Researcher: The target is the nucleotidyl transferase AbiEii toxin of a type IV toxin-antitoxin system from Actinomycetes.

Target sequence: MERPGELSELQVTVAHLFFGLPEADGFLVAGGAALVASEMIMRPTEDIDLFTSAPTASVSQASRAFISALREVGFEVVVVQDAPTFCRLVVSRAAHETMVDLAVDSPPQQQPTVTVLGPTLAPLELAGRKLLALFGRAEARDFADVFVLADQFGKAALIEEAQRQDPGFDLVVLAQMVGTLGRFDDDEVPLHPQRAAAAIRFFKDWAEELHEA

Starting nanobody, numbered sequentially along the chain: DVQLVESGGGLVQAGGSLRVSCAASGRTKDISAMGWFRQAPGKEREFVAAIRWPNGYTYYADSVKGRFTISRDSAKNTVYLQMNSLKPEDTAVYYCAALVRHGEFRNIGEFHFNYWGQGTQVTVSS

Modelled complex:
């Protein structure tokens, strides 16, 4: 598989090392790195998100094996958070680093795919999770990603997928979160500058549309 | 790491009200949700209520809907559970929980919480 230019050589190497471990069985790639690896978005990402639906011990077993394997081949590993169902690592070598999260999450609802990073959540499922991120936290990168994904899948498809993944998904609350775009400066949203005005208009129109529904 | 400290538990008569609270400290900027679970003697821990931290959206177990209200004070990193119309069946240790990092939840009614408090006893006498 060809490496998308927005993934670093470090990220691909670290993901391959992880998925070479027996303890990686049942883990899937999600989040921004998965979107990049699936060629759905074209921005750099700093994180690798790894999810399993297995019992809580799976994260502990995988993180321990992963840390050991990383250190054995010369990576520096800082354990930022270590809980039974969640582990956050910073993995570095030379002047390059990536964050890696290992977490328990709900089982995939669609057949996973394979990307250059390894087993990966299906494209529509990744896209719906990004709308849920906008709904739940509304960070600058969530706006950028949802703008691009809405162009690919359509607003209706993203909403339907988010509702399937979270029965508590609420369009009134979504409208409120969409309306918070203005708290970011244009350069905080990781979009090509030529797209910034279109994104602002898109979300303004979407918030109005959601309020009328 | 995140530390969670519950307070406000106690003894109350059936039909009464009680408010418990939970203060979060430590690396709290990545908290995406907080919630309450409870465990009665001899029973498994069960979900009670949760609140998404950034947008305030709330979730409740069917057994407590209309009687319990979860709320938050973002400035104090504190979550509250107002429990009204209490029944003897509500007697349990109430645990505060926090979910860190992932706003990309798939099934919000069943949060995968990372951090847990020590619990506070709520006893409802008949």
């Amino acid at each position: 598989m060809e490496r998308p230019g927005e993934l670093s050589e470090l990220q691909v190497t670290v993901a391959h090392l992880f998925f070479g471990l027996p303890e990686a069985d049942g883990f899937l790639v999600a989040g921004g790195a998965a979107l990049v690896a699936s060629e759905m978005i074209m921005r750099p990402t700093e994180d690798i998100d790894l999810f399993t639906s297995a019992p809580t011990a799976s994260v502990s077993q995988a993180s321990r094996a992963f840390i050991s394997a990383l250190r054995e081949v010369g990576f520096e590993v800082v354990v930022v958070q270590d809980a039974p169902t969640f582990c956050r690592l910073v993995v570095s070598r030379a002047a390059h680093e990536t964050m890696v999260d290992l977490a328990v999450d709900s089982p995939p609802q669609q057949q996973p795919t394979v990307t250059v990073l390894g087993p990966t959540l299906a494209p529509l499922e990744l896209a719906g999770r990004k709308l849920l991120a906008l709904f739940g936290r509304a960070e600058a990168r969530d706006f950028a990603d949802v703008f691009v994904l809405a162009d690919q899948f359509g607003k209706a498809a993203l909403i339907e997928e988010a509702q399937r993944q979270d029965p508590g998904f609420d369009l009134v609350v979504l409208a409120q979160m969409v309306g918070t775009l203005g708290r970011f400066d244009d350069d905080e949203v990781p979009l090509h500058p030529q797209r910034a005005a279109a994104a602002i208009r898109f979300f303004k129109d979407w918030a109005e549309e959601l309020h009328e529904a | 790491d995140v530390q969670l400290v519950e307070s406000g538990g106690g003894l109350v008569q059936a039909g009464g009200s009680l408010r418990v609270s939970c203060a979060a400290s430590g690396r709290t900027k990545d908290i995406s949700a907080m919630g309450w679970f409870r465990q009665a003697p001899g029973k498994e821990r069960e979900f009670v209520a949760a609140i998404r931290w950034p947008n305030g959206y709330t979730y409740y177990a069917d057994s407590v809907k209309g009687r319990f209200t979860i709320s938050r004070d973002s400035a104090k990193n504190t979550v509250y559970l107002q429990m009204n119309s209490l029944k003897p069946e509500d007697t349990a240790v109430y645990y505060c929980a926090a979910l860190v990092r992932h706003g990309e939840f798939r099934n919000i009614g069943e949060f995968h919480f990372n951090y847990w408090g020590q619990g506070t006893q709520v006893t409802v006498s008949s």

Modeller: All the structures and binding outcomes here are computed predictions, and none has been measured.

Researcher: What does Y57V, in the binder's CDR2, do?

Modeller: It is predicted to strengthen binding. The tyrosine hydrogen bonds to the backbone of target G168 and lies against target G168, D170 and V173. Valine gives up that bond and D170, keeps G168 and V173, and picks up target F135. A compact hydrophobic side chain may suit this largely nonpolar patch, though CDR3 contacts also rearrange. This mutant becomes the parent.

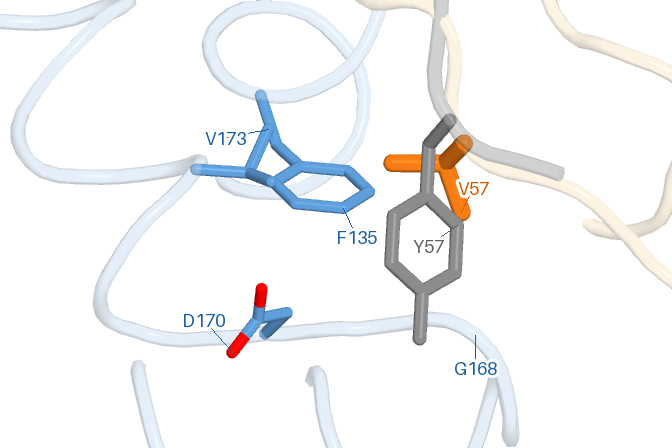
Y57V is shown with the old side chain in gray, the new one in orange, and target F135, G168, D170 and V173 in blue. The close-ups each come from a single predicted structure, whose polar contacts are dashed; the text counts only contacts that most of the models share.

Researcher: And P54I, in the same loop?

Modeller: It comes out far ahead in the prediction. Proline touches target G136 and R137, while isoleucine touches only R137, and binder R52 regains contact with target F135. Those changes hardly explain so large a gain. Isoleucine may fit the aliphatic stretch of R137, or removing proline may free the loop. The parent now carries Y57V and P54I.

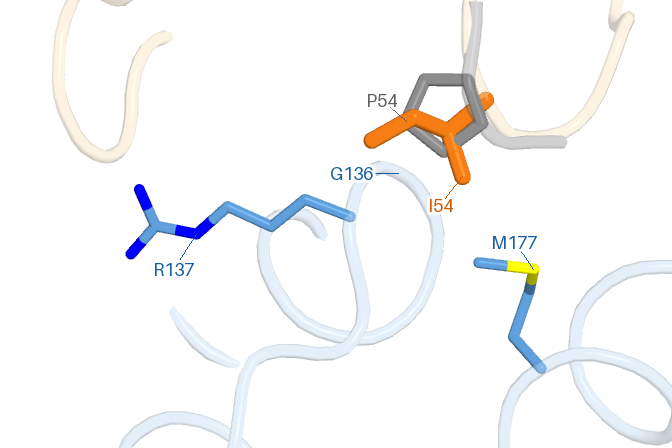
P54I is shown with target G136, R137 and M177.

Researcher: How does E104D, in CDR3, compare?

Modeller: The modelled interaction gets weaker. The binder's glutamate forms salt bridges with target K130 and R137 and a hydrogen bond to the backbone of target G32. Aspartate keeps these, but loses contact with target A133 and a backbone hydrogen bond to target R129. Since the charge is unchanged, the shorter reach is a plausible cause.

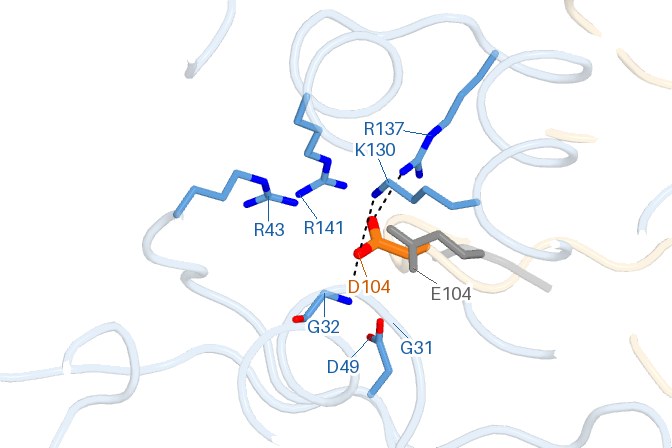
E104D is shown among target G31, G32, D49, K130 and R137.

Researcher: What about R106L, also in CDR3?

Modeller: Predicted binding is about the same. The arginine has hydrogen bonds with target D105 and P107 and touches target S106 and Q165, but it also sits near the positive charge of target R129. Leucine only grazes target D105 and D166. Relief from that repulsion, or new contacts with target Q81 and A83 elsewhere, may offset the losses. The parent keeps R106.

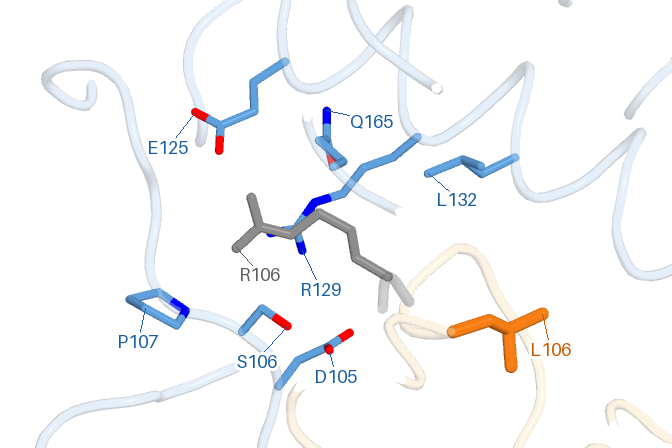
R106L is shown with target D105, S106, P107, R129 and Q165.

Researcher: What happens with F113Y, further along CDR3?

Modeller: That is expected to hurt. Binder F113 meets the target through a backbone hydrogen bond to T85, whereas tyrosine only brushes that residue. Binder H112 also loses contact with target V104. The ring has no target partner, so the added hydroxyl may act by disturbing the loop's shape.

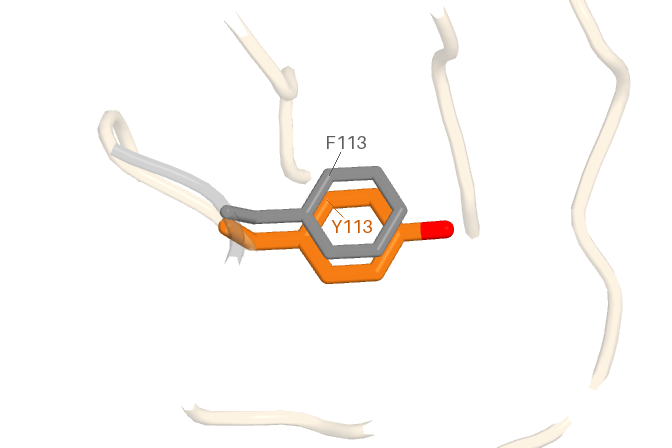
F113Y is shown with no target residue near enough to draw.

Researcher: Back in CDR2, how does R52I fare?

Modeller: It is far inferior by the score. The arginine forms a salt bridge with target D166 and rests against target F135. Isoleucine loses both and touches target G136 instead. The likely cost is the missing charge pair, which new contacts with target M177 and L132 elsewhere do not make up for.

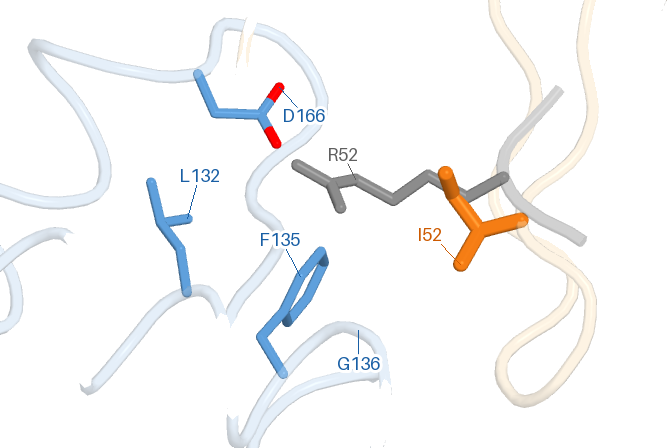
R52I is shown with target L132, F135, G136 and D166.

Researcher: And N55R, a few residues along?

Modeller: It is predicted to weaken binding greatly. The asparagine hydrogen bonds to the backbone of target F135 and nestles against target V173 and M177. The mutant has no reliable placement on the target, so its contacts cannot be read. A long, charged side chain may simply not fit a spot that suits a small amide.

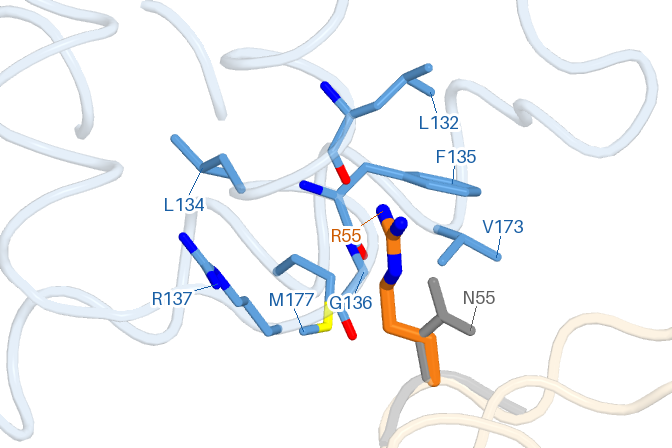
N55R, laid onto the parent's pose, is shown with target F135, G136, V173 and M177.

Researcher: What does E104Y do in CDR3?

Modeller: It comes out behind in the prediction. The glutamate's salt bridges with target K130 and R137 disappear, and the binder settles differently, with tyrosine against target L132 and hydrogen bonded to target D166. Taken with E104D, this suggests the site prefers both a negative charge and glutamate's length, despite the target's nearby D49, D142 and D145.

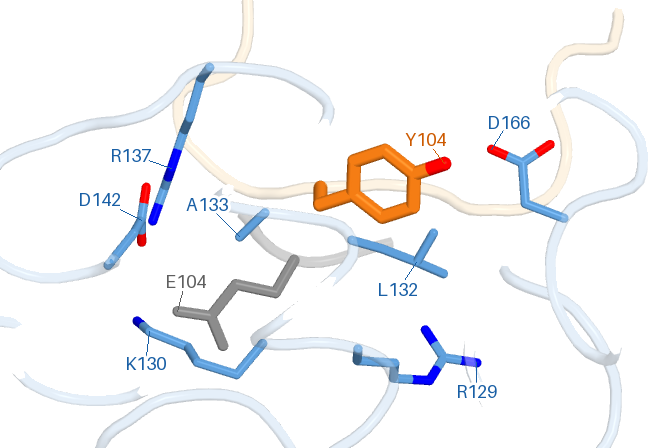
E104Y is shown with target K130, L132, R137 and D166.

Researcher: How about F113L?

Modeller: Binding is predicted to weaken. The backbone hydrogen bond to target T85 goes, and leucine makes no lasting contact with the target. The binder moves, and its R106 loses touch with target S106 and Q165. Hydrophobicity alone seems insufficient here, perhaps because the phenyl ring supports CDR3.

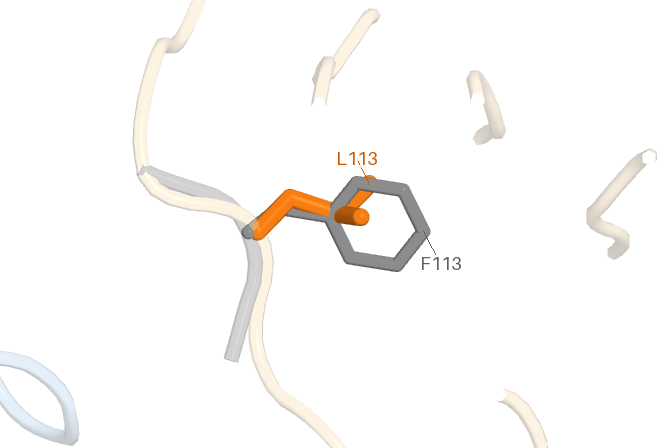
F113L is shown with the parent laid onto the mutant's pose and no target residue near enough to draw.

Researcher: And F105R, in the middle of CDR3?

Modeller: The modelled interaction gets much weaker. The binder's phenylalanine lies against target F51, A103 and D105, while arginine keeps only a glancing contact with F51. Replacing an aromatic ring with a flexible, charged chain probably forfeits hydrophobic packing against these target strands.

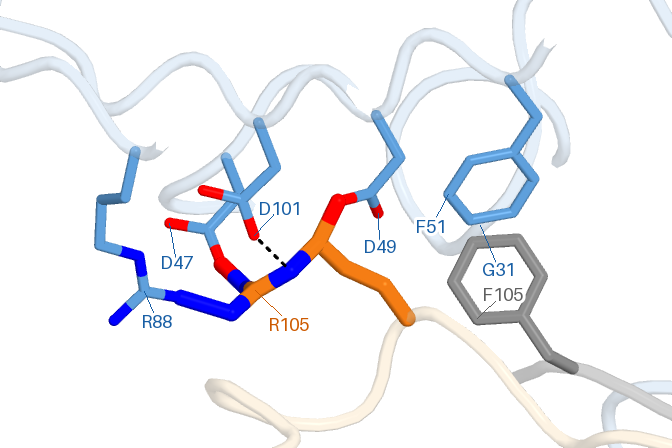
F105R, with the parent laid onto the mutant's pose, is shown near target D49, F51, R88 and D101.

Researcher: What comes of H102G, in the same loop?

Modeller: This mutation is expected to hurt. Histidine only skims target F86, and glycine only skims target R88, while binder R106 loses contact with target S106. Such light contacts explain little. Glycine may leave the loop too flexible.

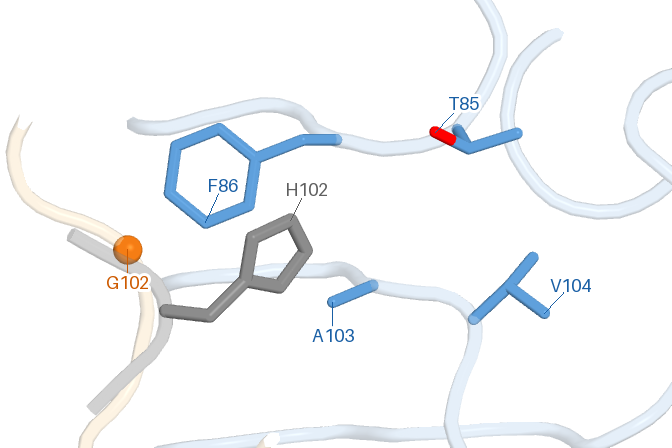
H102G is shown with target T85, F86, A103 and V104.

Researcher: How does R106Y compare with the parent?

Modeller: The two are about level in the prediction. Tyrosine keeps the backbone hydrogen bond to target D105, and trades the arginine's contacts with target S106, P107 and Q165 for L132, G136 and D166. Binder N107 and I108 gain backbone hydrogen bonds to the target. With leucine also tolerated, this position seems permissive. The parent is unchanged.

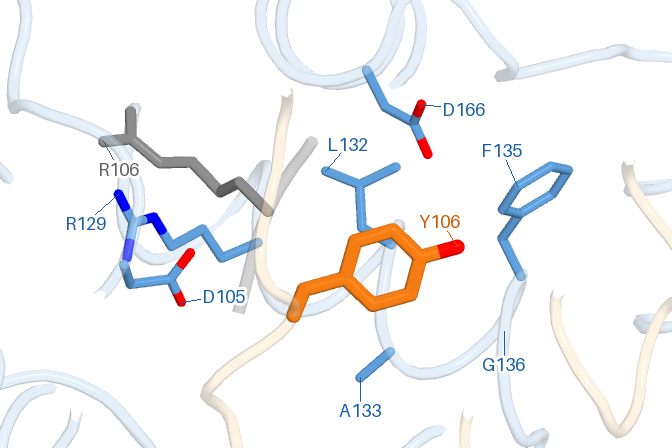
R106Y is shown with target D105, R129, L132, G136 and D166.

Researcher: What about R52T, in CDR2?

Modeller: It is inferior by the score. The arginine's salt bridge with target D166 and its contact with target F135 vanish, and threonine finds no consistent partner. Both replacements here remove the charge pair, which supports its importance, although the contacts do not explain why isoleucine costs more.

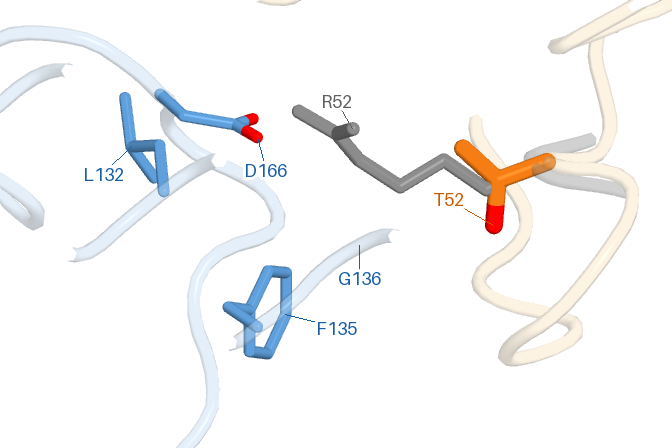
R52T is shown with target L132, F135, G136 and D166.

Researcher: Does N107M, in CDR3, change anything?

Modeller: It makes little difference to predicted binding. Asparagine sits loosely by target S106, Q165 and D166, and methionine settles against Q165. Binder H112 and Y115 gain hydrogen bonds to target S106 and Q81, while binder E104 loses its backbone bond to target R129. The exchanges may roughly cancel, and the parent keeps N107.

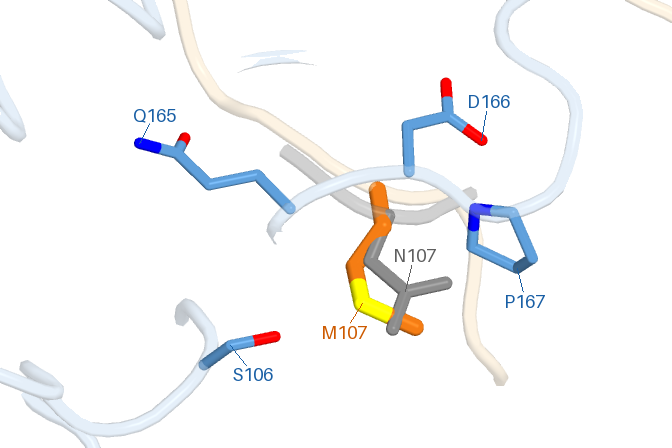
N107M is shown with target S106, Q165, D166 and P167.

Researcher: And N114D, near the end of CDR3?

Modeller: It is expected to help. Aspartate keeps the asparagine's contact with target F86 and adds a hydrogen bond to target T85, plausibly because a carboxylate is a good acceptor. Binder R101 also gains a backbone hydrogen bond to target R88, and binder H102 reaches target D49, so the benefit may be spread along the loop. N114D joins Y57V and P54I in the parent.

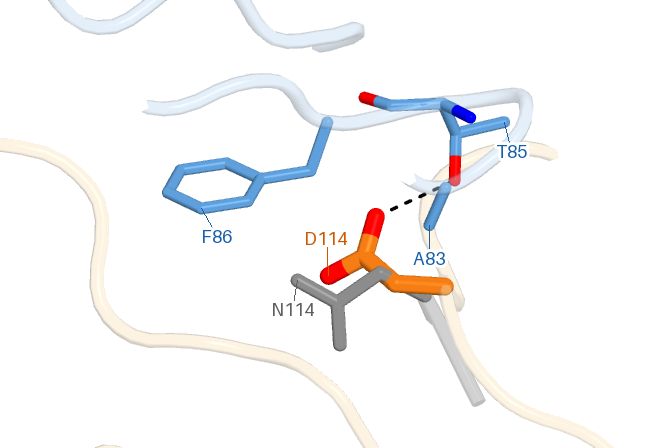
N114D is shown with target A83, T85 and F86.

Researcher: What does F113S do in that parent?

Modeller: The mutant comes out behind in the prediction. Serine retains the backbone hydrogen bond to target T85, but binder H102 loses target D49, and binder E104 loses its bond to target G32. So the T85 bond alone is not enough. With tyrosine and leucine also behind, phenylalanine probably helps shape the loop.

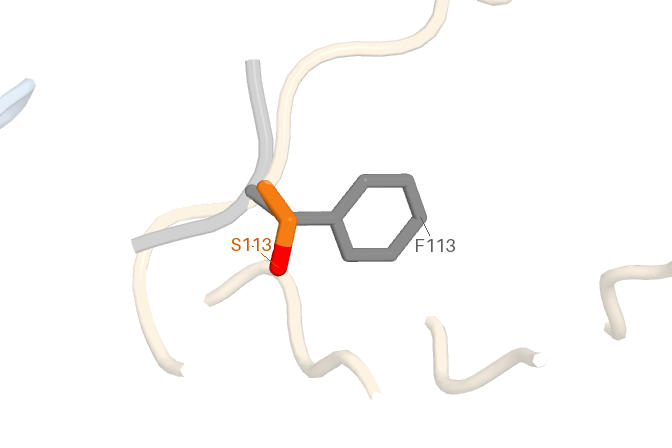
F113S is shown with no target residue near enough to draw.

Researcher: And I54D, in CDR2?

Modeller: It is predicted to weaken binding. Isoleucine rests against target R137, whereas aspartate makes only faint contact with target G136 and R137 and forms no salt bridge. Binder D30 also loses its salt bridge with target R88. Together with P54I, this suggests a preference for a branched hydrophobic side chain, even beside an arginine.

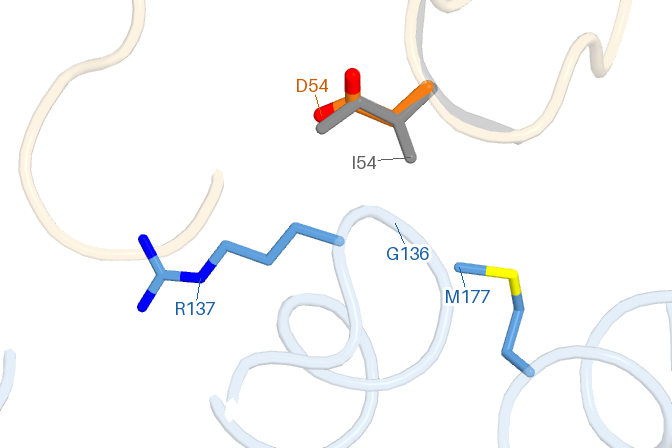
I54D is shown with target G136, R137 and M177.

Researcher: Which design is best overall?

Modeller: The one carrying P54I, Y57V and N114D. It comes out far ahead of the start in the prediction, with a confidently modelled interface.

Its sequence is: DVQLVESGGGLVQAGGSLRVSCAASGRTKDISAMGWFRQAPGKEREFVAAIRWINGVTYYADSVKGRFTISRDSAKNTVYLQMNSLKPEDTAVYYCAALVRHGEFRNIGEFHFDYWGQGTQVTVSS

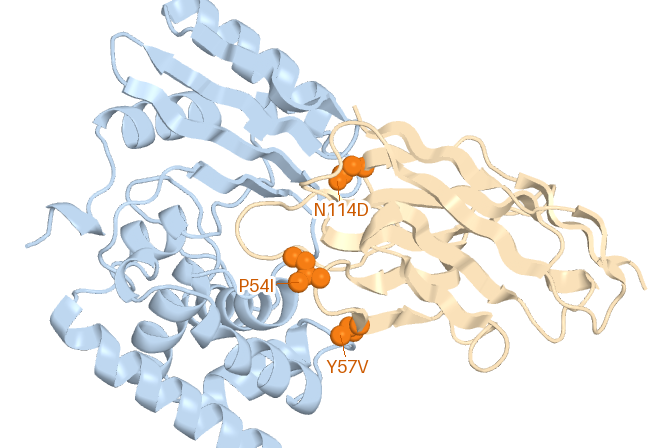
The whole final complex is shown with the target in pale blue, the binder in pale orange, and the side chains that differ from the start as orange spheres.

Researcher: What does this target want from a binder?

Modeller: In the binder's CDR2, the predictions favor arginine at 52 to pair with target D166, and a small amide at 55 to bond with the backbone of target F135. They favor branched hydrophobic residues at 54, against target R137, and at 57, against target F135, G168 and V173. Binder Y59 also bonds to target D166, and D30 in CDR1 pairs with target R88, though neither is tested by mutation.

In the binder's CDR3, they favor glutamate at 104 for target K130, aspartate at 114 for target T85, and phenylalanine at 113, probably for loop shape. They also favor phenylalanine at 105 and histidine at 102, although the partners vary between models. In the final one, binder F105 lies against target R129, L132 and D166, and binder H102 sits among target D49, F51, F86, D101 and A103. Binder positions 106 and 107 tolerate the replacements tried.

The predictions argue most strongly against arginine at binder positions 55 or 105 and isoleucine at 52. They also disfavor threonine at 52, aspartate at 54, glycine at 102, a shorter acid or a tyrosine at 104, and replacing F113.